Mutating a minibinder against a molybdopterin synthase sulfur carrier subunit

The target is the molybdopterin synthase sulfur carrier subunit from Candidatus Thorarchaeota.

Target sequence: MTPNQEAVFVRFYKRDVWNVQNGARMKVTVKFYATLRDLTGKKVPIEVDLEEGATISKLLNVLYLDLAIKEAMVEDSQKVKPNITILRNGREIKFLDGTETVLSSGDEVSIFPLVAGG

Starting binder sequence: SSEEEEAELERRARDLLRALRNNGYRFLRAAASSGRASSALRERVRRQIIEQIREFVEDRRAQ

A model of the two together, with the target as the first chain:
């Protein structure tokens, strides 16, 4: 683990999470797995403050403030790579409303990067 | 109870396995359509599914 990874993690959480005070009525937990977990310095779980009514899409935009996470998860046209699996409370979001799935306080979002490169 | 907790973990692991296999299958079908399919690619996907299930289970048993 390098100091750059820890510094990015601290900036991501201190700056963006605490600056959303007007909408900070909702907290969700994010768990990254496999190579995504390595990019976060193995910090699990991650707590994210969101405005009430926020969707998976809004959550992802917050997570993408970490550019290493964005690069690992996003392909052309700002779409999530098709081999990424996202669960909300244990259920894959494609069986819900996809990235427009509305989140509630206490929700757990798990993200799995099924990477087949190399 | 401990028995109920273990049963719930097994159910969640089975649901996760289904999700990862479905996404892996979709990925492999796309690779086949573009001429990129290989037995090595299939084995890498299979290994990644197994490793992610293991990590998920270990994560919850450590709680």

All structures and binding outcomes here are computed predictions, not measurements.

Design 1. With Leu20Tyr, the predicted interface is far worse than that of the template, meaning the best design so far, here the starting binder. Leu20, in the binder's first helix, packs against Thr85 and Phe112 on the target's strands. With tyrosine there, the binder cannot be placed reliably on the target. A plausible reading is that the space suits a leucine and has no room for a longer, rigid ring with a polar tip. Leu20 stays.

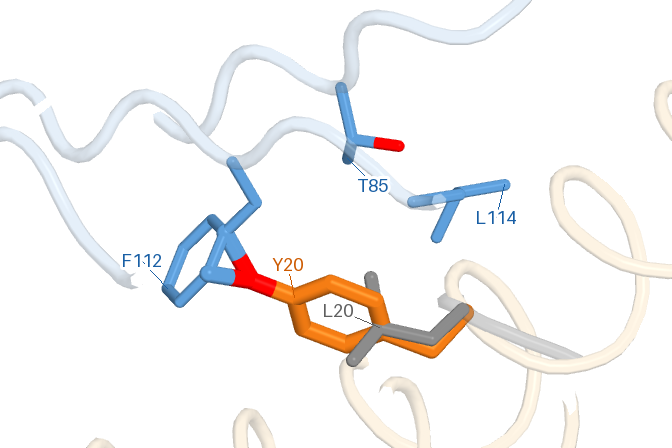
Leu20Tyr near target Thr85, Phe112 and Leu114, with the old side chain in gray, the new one in orange and target residues in blue. Dashes in these pictures mark polar contacts in a single prediction; the discussion ignores those that don't recur across predictions.

Design 2. The pair Arg44Leu and Phe56Leu is predicted to weaken the interaction with the target greatly. Both positions are in the binder's second helix. In the template, Arg44 lies against the target's terminal Gly118 and hydrogen bonds to its backbone, while Phe56 packs against target Tyr33 and Phe112. The mutant has no dependable binding pose. Leucine can supply neither arginine's hydrogen bond nor phenylalanine's flat face, so either loss could be responsible. Neither mutation is kept.

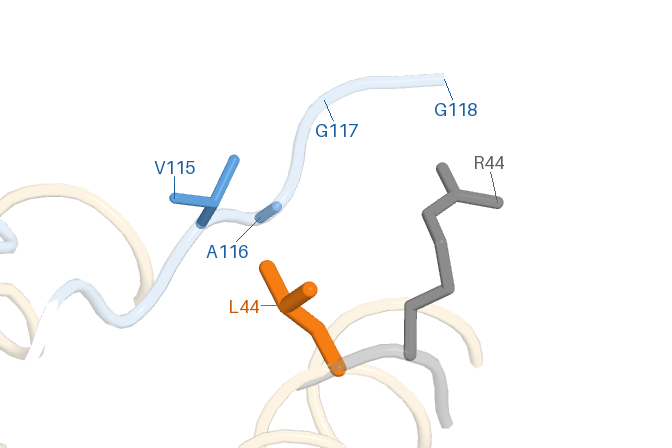
Arg44Leu laid onto the template's pose, near target Val115, Ala116, Gly117 and Gly118.

Design 3. With Arg12Glu and Ala30Gln, both in the first helix, the binder appears in the prediction to bind more tightly. Arg12 forms a salt bridge with target Glu108, whereas Glu12 holds no consistent contact. Ala30 has no lasting contact either, and the longer Gln30 just grazes Pro82 in a target loop. Elsewhere, binder Arg26 gains a hydrogen bond to the backbone of Pro82. The helix may sit better against that loop, but the gain cannot be assigned to either mutation. The salt bridge at least seems dispensable. This design becomes the template.

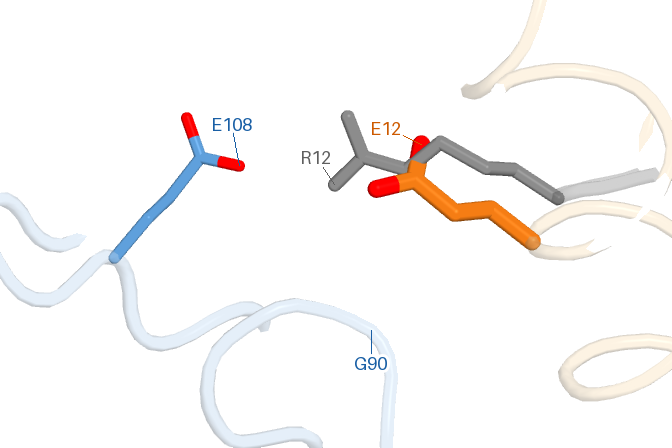
Arg12Glu near target Gly90 and Glu108.

Design 4. Once Ala19Asn and Leu41Tyr are introduced, the modelled interaction weakens sharply. Ala19, in the first helix, rests against target Glu92, and Asn19 does the same. In the second helix, Leu41 has no regular partner, while Tyr41 reaches Ala116 in the target's tail. Binder Phe27 also picks up target Asn83. These added contacts do not explain the decline. Asparagine may be too large or polar for the spot that alanine fills, and it is less suited to a helix, but Tyr41 could also be at fault. The template is unchanged.

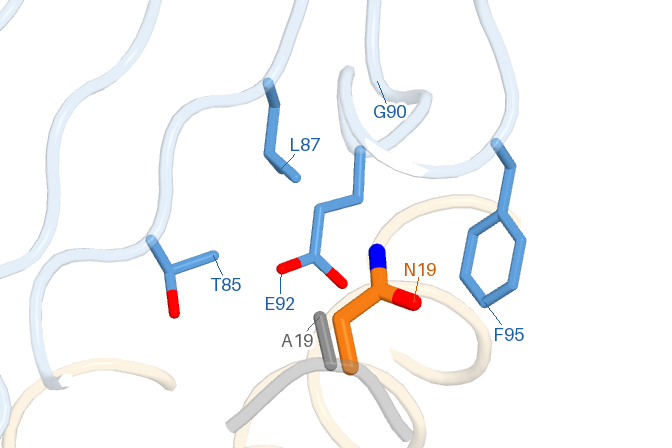
Ala19Asn near target Thr85, Leu87, Gly90, Glu92 and Phe95.

Design 5. For Ala19Asp with Gln63Arg, the computed interface is much poorer than the template's. Ala19 touches target Glu92, and Gln63, at the binder's nonhelical C-terminal end, only brushes target Lys31 and Glu108. The mutant yields no convincing complex. Aspartate would put a negative charge beside Glu92, and arginine would bring a positive charge near both Lys31 and Glu108. The first looks more disruptive, though this design alone cannot separate them. Both are dropped.

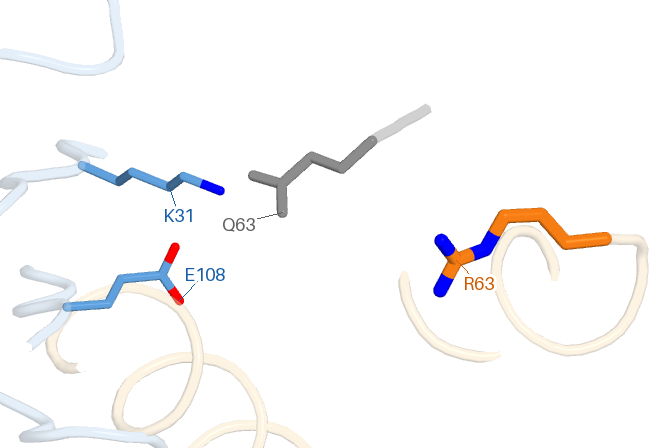
Gln63Arg laid onto the template's pose, near target Lys31 and Glu108.

Design 6. Together, Gln52Val and Glu55Trp severely weaken the predicted interaction. In the template's second helix, Gln52 packs against target Ala34, Phe112 and Pro113 and hydrogen bonds to the Pro113 backbone. Glu55 lies against target Tyr33 and Arg37, hydrogen bonds to the Ala34 backbone and forms a salt bridge with Arg37. After the mutations, the binder's placement is uncertain. Valine is short and has no polar group, and tryptophan is bulky and uncharged, so the pair probably dismantles this polar network, in unknown shares. Gln52 and Glu55 remain.

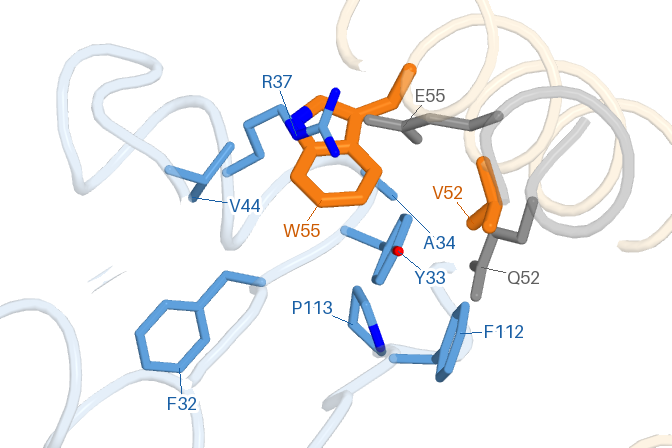
Gln52Val and Glu55Trp laid onto the template's pose, near target Phe32, Tyr33, Ala34, Arg37, Val44, Phe112 and Pro113.

Design 7. Carrying Asp15Glu and Phe56Met, the binder is expected to bind far less tightly. Asp15, in the first helix, makes only glancing contact with target Gly90, while Phe56 sits against the rings of target Tyr33 and Phe112. No reliable pose emerges for the mutant. Glutamate keeps the charge at a marginal position, whereas methionine replaces a well-packed ring with a flexible chain. Suspicion therefore falls on position 56, as it might in design 2, although both designs include a second mutation. The template stands.

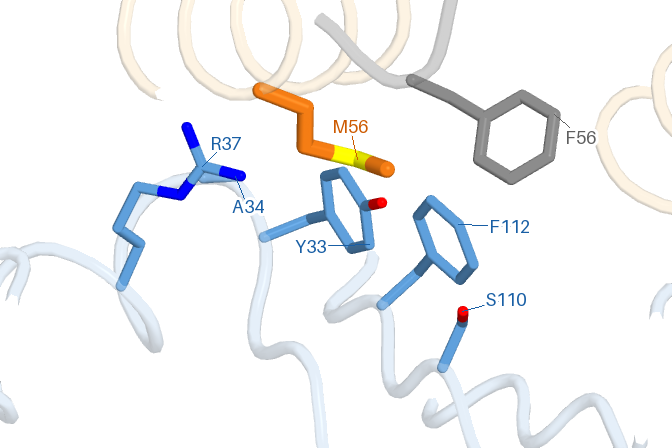
Phe56Met laid onto the template's pose, near target Tyr33, Ala34, Arg37, Ser110 and Phe112.

Design 8. Once Gln63Arg is introduced alone, the predicted interaction persists essentially unaltered. The terminal glutamine's faint contacts give way to a salt bridge with target Glu108, but the arginine also approaches the like charge of target Lys31. Attraction and repulsion may cancel, or an exposed chain end may simply matter little. Since this mutation is tolerated on the same template, Ala19Asp is the likely cause of the loss in design 5. Gln63 is retained.

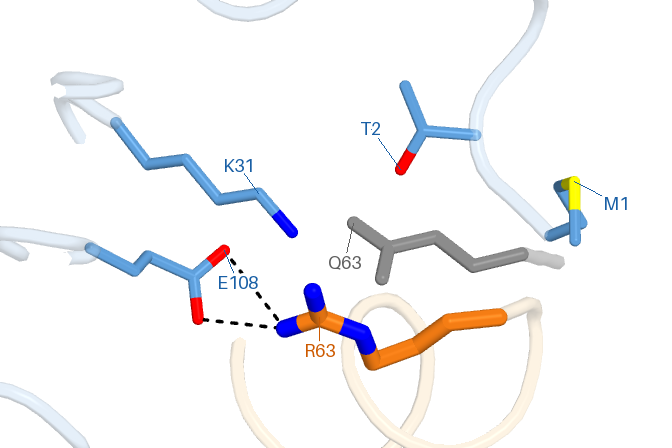
Gln63Arg near target Met1, Thr2, Lys31 and Glu108.

Design 9. The modelled interface for Phe56Lys is far worse than that of the template. Phe56 packs against target Tyr33 and Phe112, and with lysine in its place the binder finds no credible pose. Here the effect belongs to position 56 alone. Lysine removes the ring and brings a charge to an aromatic patch, where it would probably be costly to shield from water. The mutation is discarded.

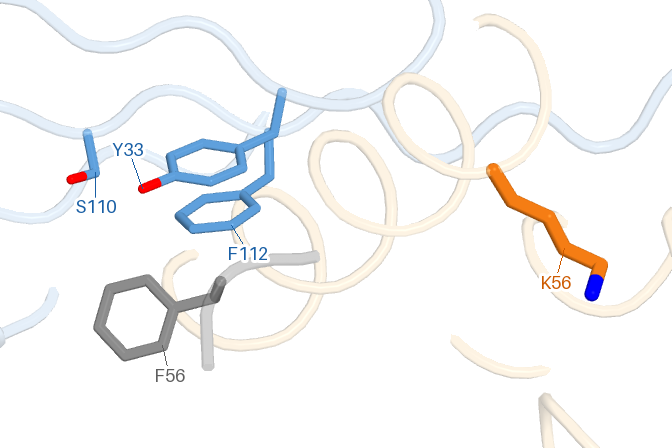
Phe56Lys laid onto the template's pose, near target Tyr33, Ser110 and Phe112.

Design 10. Phe56Tyr is predicted to strengthen the interaction with the target. Tyr56 keeps phenylalanine's contacts with target Tyr33 and Phe112 and also reaches Leu87 on a target strand. In the first helix, binder Asn23 now packs against target Asn83, and Arg26 against Pro82. Tyrosine preserves the flat ring and extends it by a hydroxyl, which may fill the site more completely. A preference for an aromatic ring would also fit the designs carrying leucine, methionine and lysine here. Tyr56 joins the template.

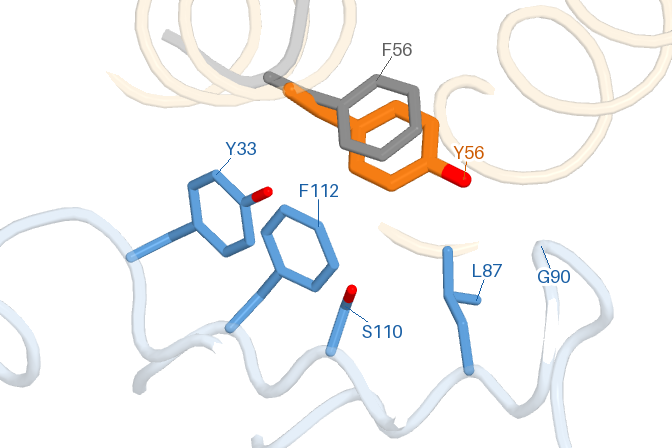
Phe56Tyr near target Tyr33, Leu87, Gly90, Ser110 and Phe112.

Design 11. With Gln48Trp and Gln63Lys, the binder's computed hold on the target is much weaker. In the current template, Gln48 in the second helix lies against target Val115 and hydrogen bonds to the Ala116 backbone, and Gln63 hydrogen bonds to target Glu108. The mutant cannot be positioned with any certainty. Position 63 has already tolerated a positive charge, so the likelier cause is tryptophan, whose bulk could crowd the target's tail and disrupt the backbone bond. Neither mutation is tested alone, and neither is carried forward.

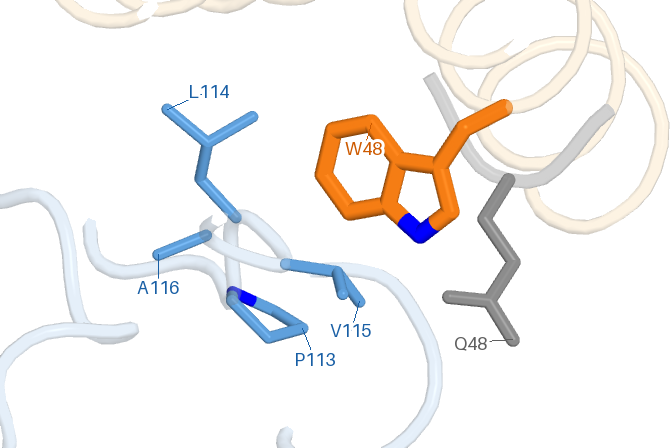
Gln48Trp near target Pro113, Leu114, Val115 and Ala116.

Design 12. Once Asp59Glu is introduced, the predicted interaction weakens. Asp59, late in the second helix, packs against target Tyr33, hydrogen bonds to it and forms a salt bridge with target Arg37. Glu59 keeps the packing and the salt bridge but loses the hydrogen bond. The extra methylene probably moves the carboxylate out of the position from which it can serve both partners, so length seems to matter as well as charge. Asp59 stays.

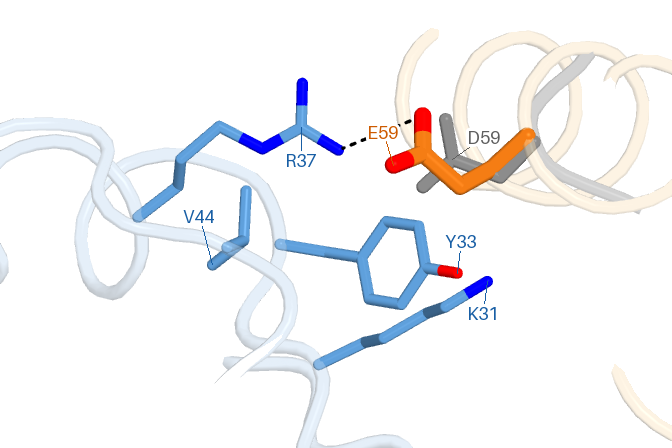
Asp59Glu near target Lys31, Tyr33, Arg37 and Val44.

Design 13. The interface predicted for Phe27Leu is better than the template's. Phe27, in the first helix, packs against target Ala116, whereas Leu27 contacts target Asn83, Leu114 and Val115. Binder Gln48 also shifts its packing from Val115 to Leu114. The smaller, branched side chain seems to settle between the target's Asn83 loop and its tail more readily than the ring does. Leu27 becomes part of the template.

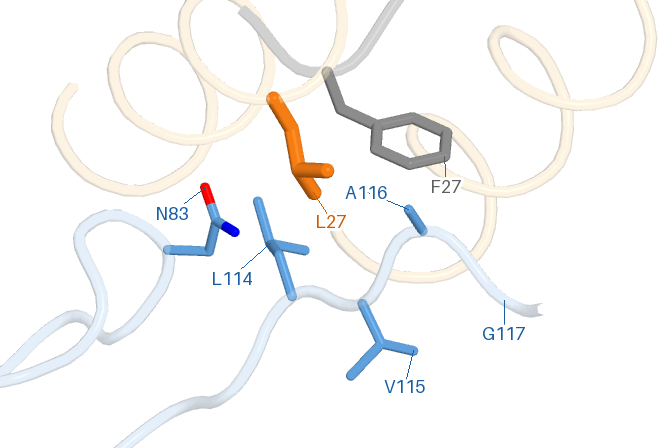
Phe27Leu near target Asn83, Leu114, Val115, Ala116 and Gly117.

Design 14. Ser39Pro leaves the modelled interaction about where it is. Position 39 lies at the start of the second helix, and neither serine nor proline makes a sustained contact with the target. Proline often breaks helices but is usually tolerated in the first turn, which may explain why it costs nothing evident. The template keeps Ser39.

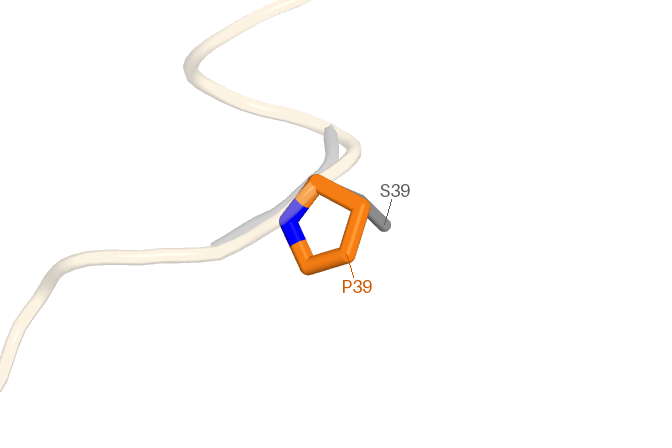
Ser39Pro, with no target residue close enough to be drawn.

Design 15. With Leu41Val, the binder is predicted to bind about as tightly as before. In this template, Leu41 in the second helix touches target Ala116, and the shorter Val41 does too. Binder Gln48 regains its contact with target Val115, while Arg26 loses both its packing and its backbone hydrogen bond with target Pro82. These shifts may offset each other, and either aliphatic side chain seems adequate for the contact with Ala116. Leu41 remains.

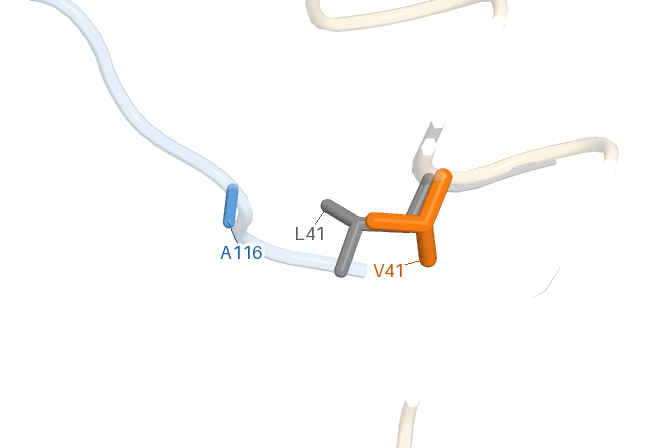
Leu41Val near target Ala116.

Design 16. Once Asp59Lys and Arg60Gln are introduced, the computed interaction weakens drastically. Near the end of the second helix, Asp59 engages target Tyr33 and Arg37, while Arg60 only skims target Glu108. The mutant has no trustworthy pose. Lysine would turn the salt bridge with Arg37 into a repulsion, which fits the sensitivity of position 59 in design 12, though a contribution from Gln60 cannot be excluded. Both mutations are left out.

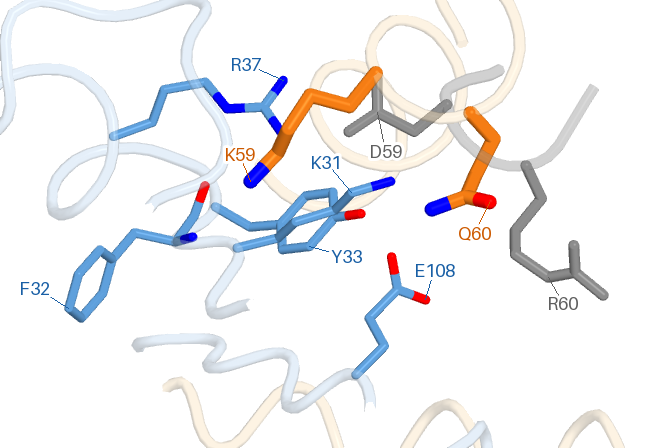
Asp59Lys and Arg60Gln laid onto the template's pose, near target Lys31, Phe32, Tyr33, Arg37 and Glu108.

The best design overall is design 13, which carries Arg12Glu, Ala30Gln, Phe56Tyr and Phe27Leu. Its interface is modelled with confidence, and it is predicted to bind far better than the starting binder.

Final binder sequence: SSEEEEAELEREARDLLRALRNNGYRLLRQAASSGRASSALRERVRRQIIEQIREYVEDRRAQ

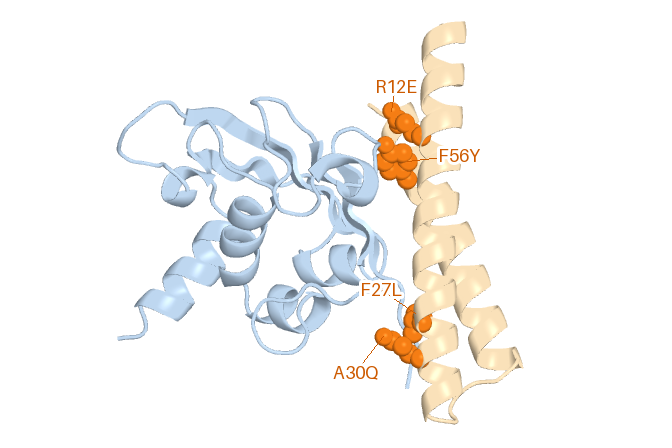
The whole final complex, with the target in pale blue, the binder in pale orange and the side chains that differ from the start as orange spheres.

The predictions favor a binder that covers the target's Tyr33, Leu87 and Phe112 with well-fitted, largely nonpolar side chains. Binder position 56 prefers an aromatic ring, tyrosine over phenylalanine, and Leu16 shares the contact with Leu87 and Phe112. Leucine is preferred to an aromatic residue at both 20 and 27. Leu27, Leu41 and Ile49 hold the target's tail from Leu114 to Ala116, with valine an acceptable alternative at 41.

Around this packing, the predictions favor keeping the polar side chains that reach the target's backbone: binder Gln48 to Val115, Gln52 to Pro113, Glu55 to Ala34, and Asn23 and Arg26 to Pro82. Their individual importance is not isolated. Position 59 does best with aspartate, which engages both target Tyr33 and Arg37, and position 19 appears best left small and uncharged beside target Glu92.

The changes to avoid are tyrosine at 20, lysine at 56 and glutamate at 59. On evidence from paired mutations, the same probably holds for other nonaromatic residues at 56, aspartate at 19, a positive charge at 59, tryptophan at 48 and the loss of the polar pair at 52 and 55. Salt bridges to target Glu108 bring no evident predicted benefit from binder position 12 or 63.